# Nanobody mutations against an archaeal Toprim domain-containing protein

The nanobody covered a stretch of helices, strands and loops on an archaeal Toprim domain-containing protein, where hydrophobic side chains lay among charged ones. All structures and binding effects described here were inferred by computation, not observed.

Target sequence: MGHSNRSFPSNDRELLEAIDGWIEDVNMLDEGTVILVEGMKDTTALRTLGVVHPIVEVNKGRNMFDLVSDLRSEGCVNLVILTDWDRTGGIIASRIRKACSRLGVDYDLDRRRELSFLVGKWISCVESLPVFISHLDR

Starting nanobody: QVQLQESGGGLVQPGGSLRLSCAASGSTVSTATVGWYRQAPGKQREPVAISEPGLPPTYAEPVKGRFTISRDNAQNKVYLQMNSLKPEDTAVYYCWLLDLETLKLSWGQGTQVTVSS

Modelled complex:
């Protein structure tokens, strides 16, 4: 209820402002938030952009139920799922969501959906976001 | 069992400096994600700084350019150097550690920092 639905940005400057707003929204999430990404390059990208919440990189060999269970037992109260917005990343996101539902852990797919809406035409992952932004900010 | 103990807090005048220390046992600082959160009276905890192994640190906007997180891997400690302190920095500061092998997220008990004239 806090944000009105905005139209898609009409130029590069508006797109940059929307992306900056997304970063700020992520950083304003409450304590107990942990961000889930696919790999180290995603972590690097988010840190380059100034994201300051804990980040956990999902490993393909690690069971998503065990991952969510471990995080829940350590006080995580909200999992922000930022896997790639391609087919493989969507499967991973669905597995994490299902584990959260079974374990009663809150999750956030809104940040992923919002970001993919803004930039999904050009890139499919957070890893690519800093370079994409640099091309817009010319 | 992972244990974190903060120290180095205190009362300081605006513009002053403090160095917070966090001694870790039960986990290895050099291979963990480490950071600092703070909680001002009546507010939620907020992140201050985060450091991953092998990556440059990241800072929350209100402290960027004034605070520096660092590690002493040999002594298994994490530090927060706080310069140009402002009354708005008054808070309890918590060290935290994410063990990247076990996914155990651990918190210290906190150290009080008070900035006032």
């Amino acid at each position: 209820m806090g944000h009105s639905n905005r139209s898609f940005p009409s130029n590069d400057r508006e797109l940059l402002e929307a992306i900056d707003g997304w970063i700020e929204d992520v950083n304003m999430l409450d304590e107990g938030t942990v961000i889930l990404v696919e790999g180290m390059k995603d972590t690097t990208a988010l840190r380059t952009l100034g994201v300051v919440h804990p980040i956990v990189e999902v490993n393909k060999g690690r069971n998503m139920f065990d991952l969510v269970s471990d995080l829940r037992s350590e006080g995580c109260v909200n999992l922000v799922i930022l896997t790639d917005w391609d087919r493989t990343g969507g499967i991973i996101a669905s597995r994490i969501r299902k584990a959260c539902s079974r374990l009663g852990v809150d999750y956030d797919l809104d940040r992923r959906r919002e970001l993919s809406f803004l930039v999904g035409k050009w890139i499919s992952c957070v890893e690519s976001l800093p370079v994409f932004i640099s091309h817009l900010d010319r | 069992q992972v244990q974190l103990q903060e120290s180095g807090g205190g009362l300081v005048q605006p513009g002053g400096s403090l160095r917070l220390s966090c001694a870790a046992s039960g986990s290895t600082v050099s291979t963990a994600t480490v950071g600092w959160y703070r909680q001002a009276p009546g507010k939620q905890r907020e992140p201050v700084a985060i450091s991953e192994p092998g990556l440059p640190p990241t800072y929350a906007e209100p402290v960027k350019g004034r605070f520096t997180i660092s590690r002493d891997n040999a002594q298994n400690k994490v530090y927060l150097q706080m310069n140009s302190l402002k009354p708005e920095d008054t808070a309890v500061y918590y060290c935290w550690l994410l063990d990247l092998e076990t996914l155990k997220l651990s918190w210290g008990q906190g150290t009080q920092v008070t900035v006032s004239s």

Residues are numbered sequentially along each chain, not by an antibody scheme. Each mutant was built on the best design so far, called the reference, which was initially the starting nanobody. All mutations were in the nanobody.

## Ile50Ala/Leu103His

Ile50 in CDR2 rested against target Arg47, Val52 and His53, and Leu103 in CDR3 against target Val56, Arg62 and Leu67. Following these mutations, the predicted complex was less stable and had no reliable pose. Shrinking one hydrophobic side chain and making the other polar probably weakened both patches.

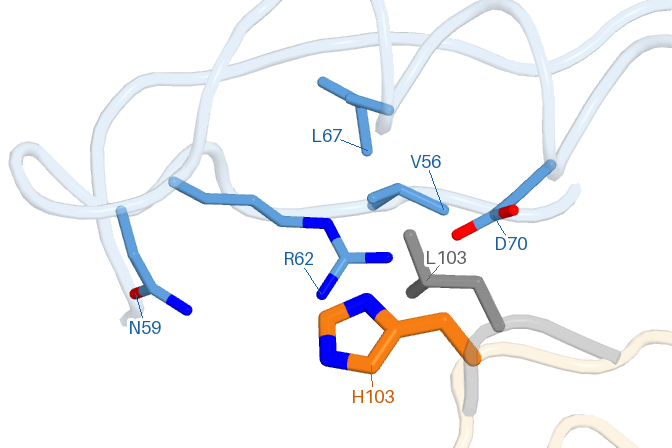
Leu103His overlaid on the reference pose near target Val56, Arg62 and Leu67, with the old side chain gray, the new one orange and target residues blue. The close-ups each come from a single predicted structure, whose polar contacts are dashed; some don't hold up in repeat predictions, and the text doesn't count them.

## Glu52Gly/Trp96Leu

Glu52 in CDR2 touched target Thr43 and formed a salt bridge with target Arg47, while Trp96 in CDR3 lay against target Pro54. Scoring this mutant suggested much poorer binding, and its placement was uncertain. Glycine cannot form the salt bridge, a plausible cause, although neither mutation was tested alone.

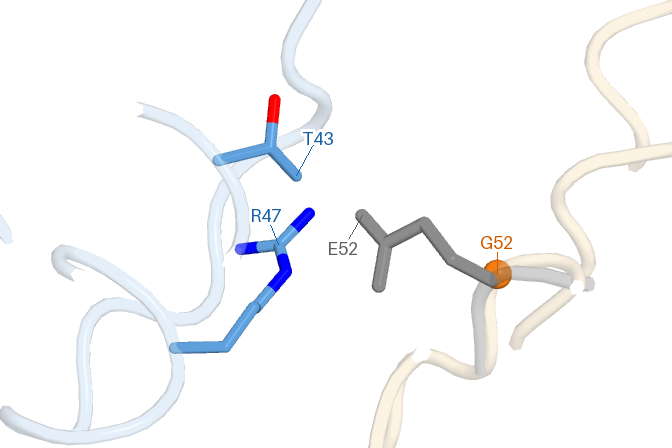
Glu52Gly overlaid on the reference pose near target Thr43 and Arg47.

## Ile50Thr/Glu52Pro/Trp96Phe/Leu103Val

These positions contacted target Val52, Arg47, Pro54 and Leu67, respectively, among others. Together, the mutations seemed highly unfavorable to predicted binding, and no dependable pose emerged. Removing the acid while shrinking three hydrophobic side chains may have stripped away too much of the interface.

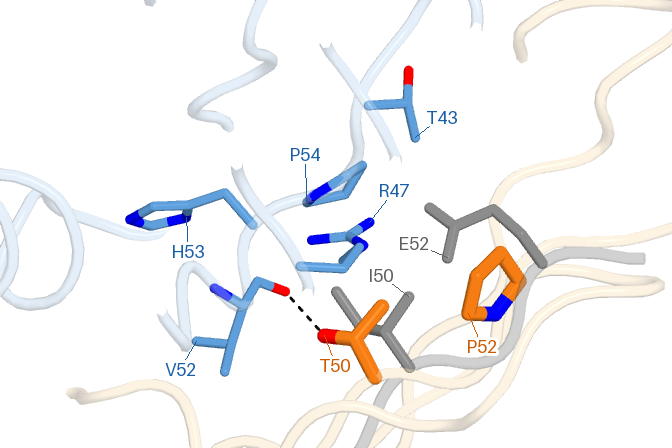
Ile50Thr and Glu52Pro with target Thr43, Arg47, Val52, His53 and Pro54.

## Leu55Val/Tyr59Glu/Leu103Trp/Leu105Val

In CDR2, Leu55 grazed target Met40, Thr43 and Thr44, and Tyr59 grazed target Val52. In CDR3, Leu103 occupied the target's Val56 and Leu67 patch, and Leu105 met target Glu74. Relative to the reference, the mutant was predicted to bind much worse, with its position unresolved. Tryptophan may have been too bulky for the patch, but the other mutations could also have contributed.

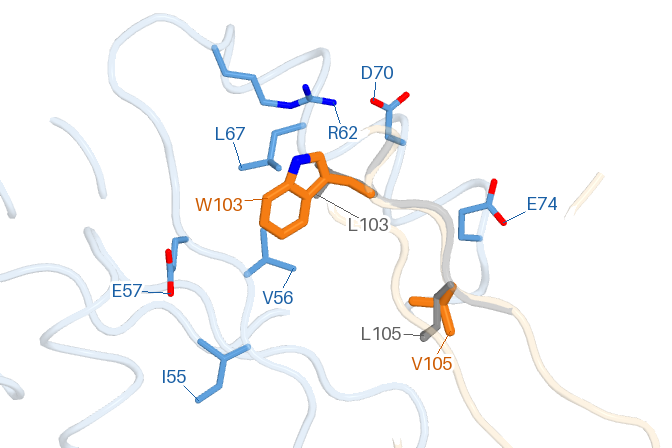
Leu103Trp and Leu105Val overlaid on the reference pose near target Val56, Leu67 and Glu74.

## Glu52Asp/Thr102Lys

Glu52 paired with target Arg47, while Thr102 in CDR3 only brushed target Arg62 and Asp70. With both mutations, the complex was expected to be far more stable, and this mutant became the reference. Asp52 kept the salt bridge, Lys102 remained peripheral, and nanobody Leu103 gained contact with target Asp70. The shorter acid may have let the partners sit closer, though its contribution was not isolated.

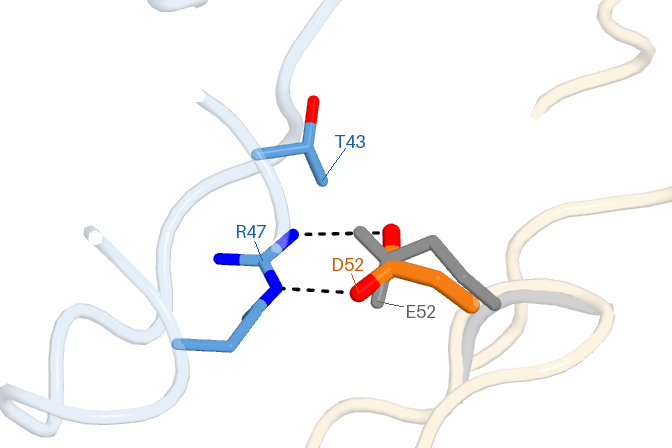
Glu52Asp with target Thr43 and Arg47.

## Pro53Arg/Leu55Phe

Pro53 in CDR2 had no consistent target contact, and Leu55 skimmed target Met40, Thr43, Thr44 and Arg47. According to the prediction, this mutant bound worse than the reference. Arg53 found no steady partner, while Phe55 settled against target Met40 and Thr44. However, nanobody Thr58 lost contact with target Val52, and nanobody Glu101 lost its backbone hydrogen bond to target Arg62. The larger ring, or the loss of a rigid proline, may have shifted the nanobody.

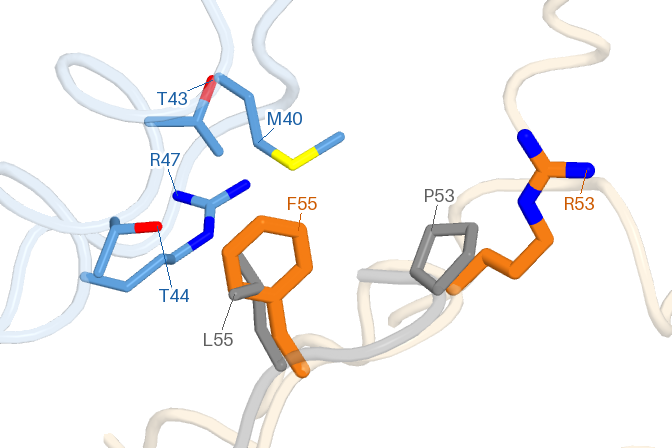
Leu55Phe and Pro53Arg with target Met40, Thr43, Thr44 and Arg47.

## Ile50Tyr/Lys102Asp

Ile50 sat against target Arg47, Val52 and His53, and Lys102 lay loosely beside target Arg62 and Asp70. Following these mutations, the modelled complex was far less stable and could not be positioned reliably. Tyrosine may have crowded the space that isoleucine filled, although the charge reversal complicated the reading.

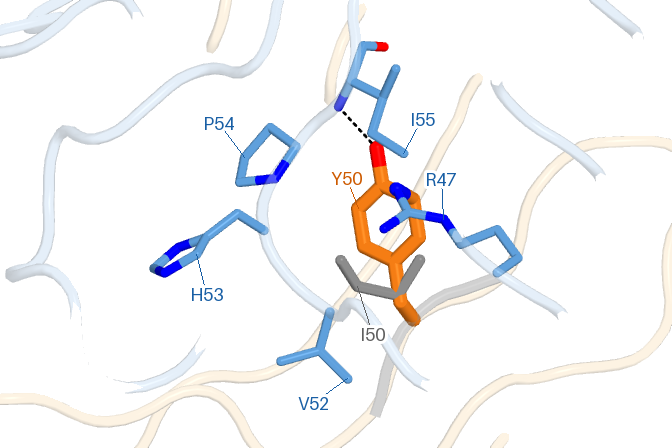
Ile50Tyr with target Arg47, Val52, His53 and Pro54.

## Thr58Arg/Leu105Phe

Thr58 in CDR2 hydrogen-bonded to the backbone of target Arg47 and touched that residue, Gly50 and Val52. Leu105 grazed target Glu74. Scoring the pair suggested poorer binding. Arg58 kept the hydrogen bond but left target Gly50 and Val52. Phe105 reached target Val34 and Glu74, with a backbone hydrogen bond to the latter, and framework Arg45 gained a salt bridge to target Glu31. These gains apparently failed to offset losses that included framework Tyr37's contacts with target Glu31 and His53, and nanobody Ile50's with His53.

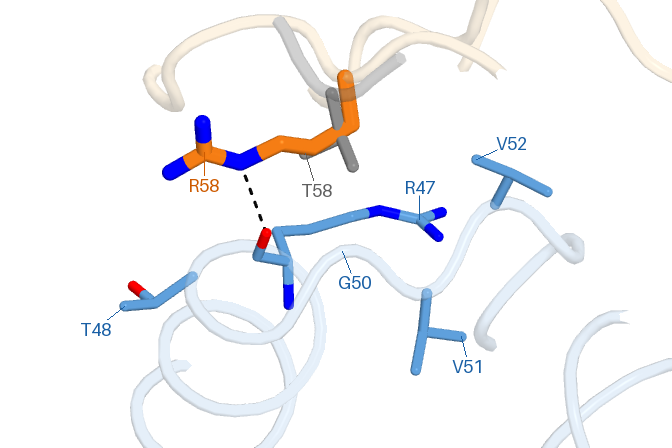
Thr58Arg with target Arg47, Gly50 and Val52.

## Asp52Lys/Leu105Gly

Asp52 formed the salt bridge to target Arg47, and Leu105 lightly touched target Glu74. The combination appeared strongly unfavorable to computed binding and gave no trustworthy pose. Lysine probably replaced attraction to the arginine with repulsion, and glycine may have loosened CDR3.

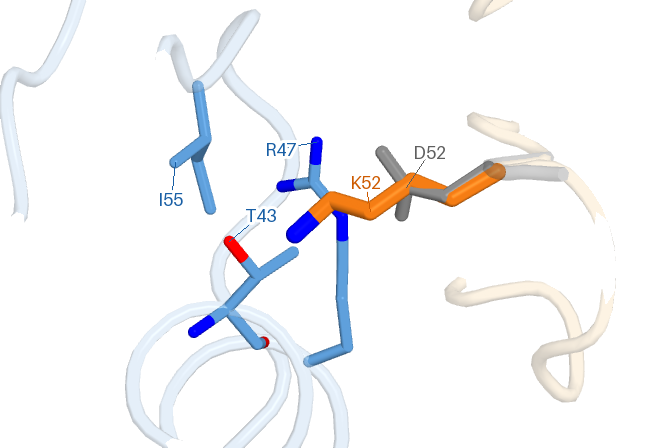
Asp52Lys overlaid on the reference pose near target Thr43 and Arg47.

## Tyr59Trp/Lys102Gly

Tyr59 made marginal contact with target Val52, as did Lys102 with target Arg62 and Asp70. Relative to the reference, predicted binding was worse. Both new residues stayed marginal, but nanobody Ile50 lost its packing with target His53, and Thr58 its packing with target Arg47. The mutations may have acted indirectly, by disturbing CDR2's fit.

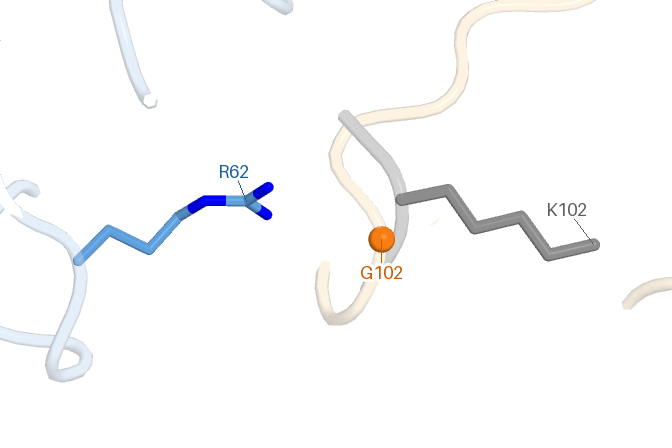
Lys102Gly with target Arg62.

## Ile50Tyr/Pro53Phe

Ile50 nestled among target Arg47, Val52 and His53, whereas Pro53 had no regular partner. With these mutations, the complex was expected to be much less stable, and its geometry was uncertain. Both Tyr50 mutants had now fared badly, suggesting that the ring did not fit, although neither isolated it.

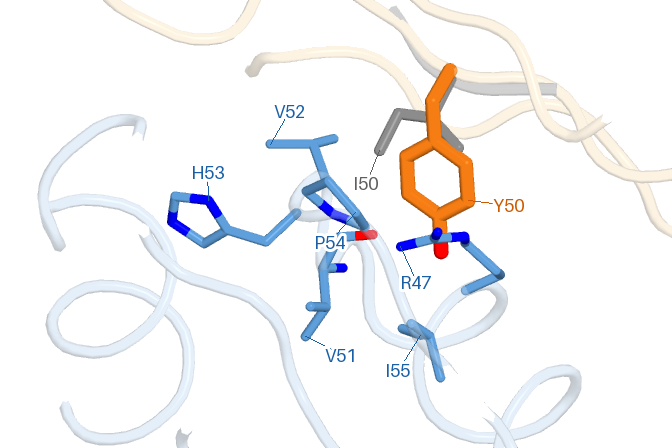
Ile50Tyr overlaid on the reference pose near target Arg47, Val52 and His53.

## Leu100Phe/Leu105Pro

These CDR3 leucines brushed target Arg62 and Glu74, respectively. According to the prediction, the mutant bound far worse and lacked a well-defined pose. Such light contacts did not explain the drop, but proline, which restricts the backbone, may have distorted CDR3.

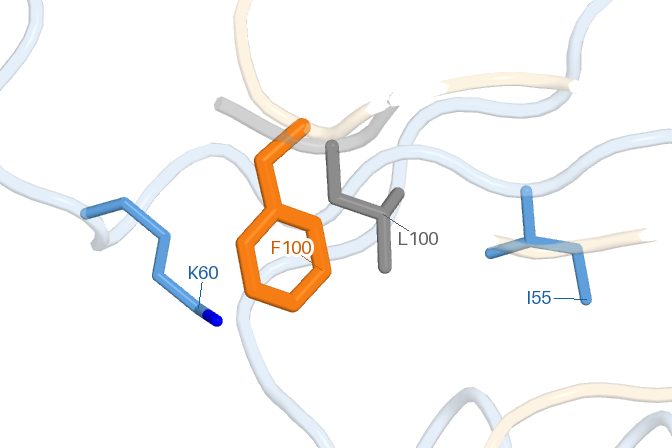
Leu100Phe overlaid on the reference pose near target Ile55 and Lys60.

## Leu55Val/Trp96Leu

Leu55 skimmed the target surface from Met40 to Arg47, and Trp96 rested on target Pro54. Following these mutations, the predicted complex was more stable, and the mutant became the reference. Val55 lay against target Arg47, while Leu96 only grazed target Pro54. Smaller side chains may have eased the fit. Both mutations had appeared in poor mutants, which suggested that their companions or the earlier background had caused those results.

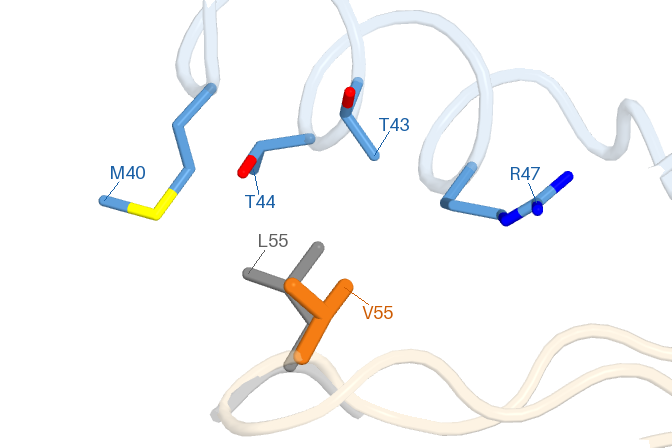
Leu55Val with target Met40, Thr43, Thr44 and Arg47.

## Val55Leu/Glu101Arg/Lys102Asp/Lys104Arg

Val55 contacted target Arg47. In CDR3, Glu101 made a backbone hydrogen bond to target Arg62, Lys102 brushed target Arg62 and Asp70, and Lys104 had no steady partner in this reference. Scoring the mutant suggested better binding, so it became the reference. Leu55 and Asp102 made only light contacts, Arg101 retained the backbone bond, and Arg104 formed a salt bridge with target Glu74. That ion pair was a plausible source of the gain, though no mutant tested it alone.

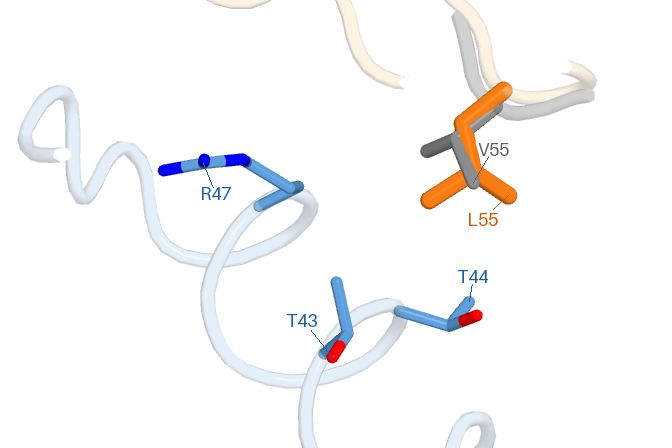
Val55Leu with target Thr43, Thr44 and Arg47.

## Asp102Thr/Leu105Gly

Asp102 grazed target Arg62 and Asp70, and Leu105 grazed target Val34 and Glu74. Placed in the reference, the pair seemed unfavorable to predicted binding. Thr102 kept only a faint contact with target Arg62, and Gly105 made a backbone hydrogen bond to target Glu74. Added flexibility or the missing leucine side chain may have outweighed that bond.

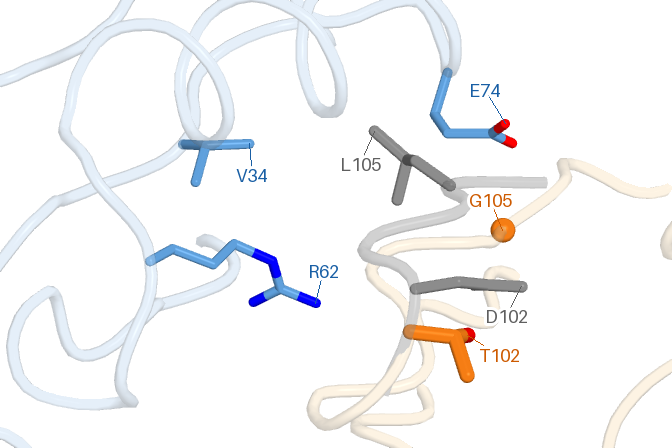
Leu105Gly and Asp102Thr with target Val34, Arg62 and Glu74.

## Ile50Leu/Asp102Tyr

Ile50 contacted target Arg47, Val52, His53 and Pro54, while Asp102 lay loosely by target Arg62 and Asp70. Predicted binding was about the same as for the reference, which was retained. Leu50 kept those contacts except Arg47, and Tyr102 brushed only Asp70. Nanobody Leu103 gained a backbone hydrogen bond with target Leu71 but left target Asp70. Nanobody Ser106 gained a hydrogen bond to target Glu74, while Thr58 lost its bond to target Arg47. The exchanges apparently balanced out.

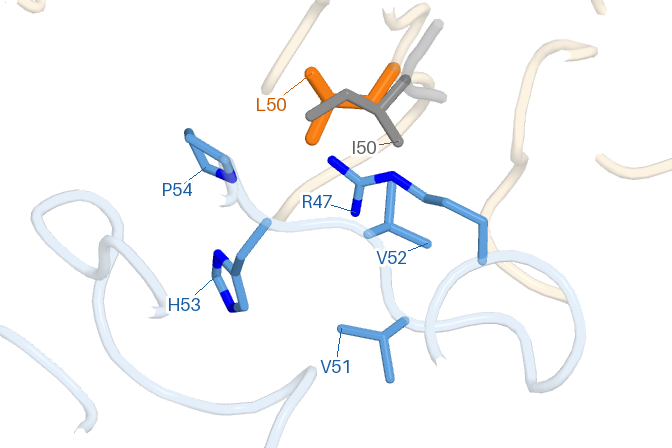
Ile50Leu with target Arg47, Val52, His53 and Pro54.

## The best design and what the target favored

The best design carried Glu52Asp/Trp96Leu/Glu101Arg/Thr102Asp/Lys104Arg, with position 55 back to leucine. It was predicted to bind far better than the starting nanobody, through a confidently modelled interface.

Final nanobody: QVQLQESGGGLVQPGGSLRLSCAASGSTVSTATVGWYRQAPGKQREPVAISDPGLPPTYAEPVKGRFTISRDNAQNKVYLQMNSLKPEDTAVYYCLLLDLRDLRLSWGQGTQVTVSS

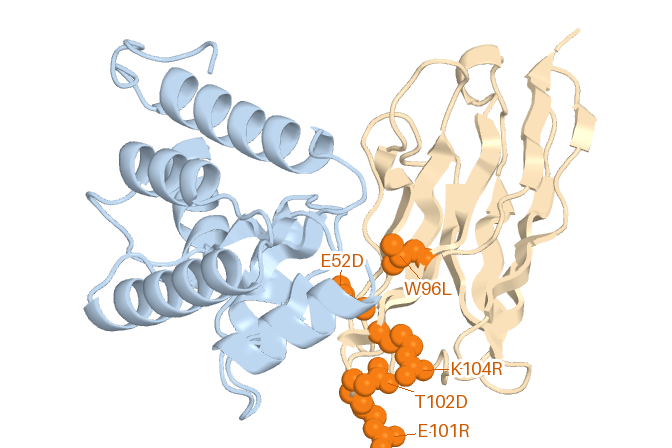
The whole final complex, with the target pale blue, the nanobody pale orange and side chains that differ from the start as orange spheres.

The predictions favored two hydrophobic anchors: isoleucine or leucine at nanobody position 50 against target Val52, His53 and Pro54, and Leu103 against target Val56, Leu67 and Leu71. They also favored complementary charges, with an acid at 52, aspartate in the best design, facing target Arg47, and Arg104 facing target Glu74. Thr58 and the backbone of residue 101 added hydrogen bonds to target Arg47 and Arg62, while framework Tyr37, Gln44, Arg45, Pro47 and Trp107 covered the surface around target Asp30, Glu31 and His53. Leucine sufficed at 96, and position 102 accepted varied side chains.

Although all were tested in combination, the predictions argued against removing or reversing the charge at 52, placing tyrosine or small residues at 50, and replacing Leu103 or Leu105. Extra contacts from bulky residues at the edge were not favored when central contacts were lost with them.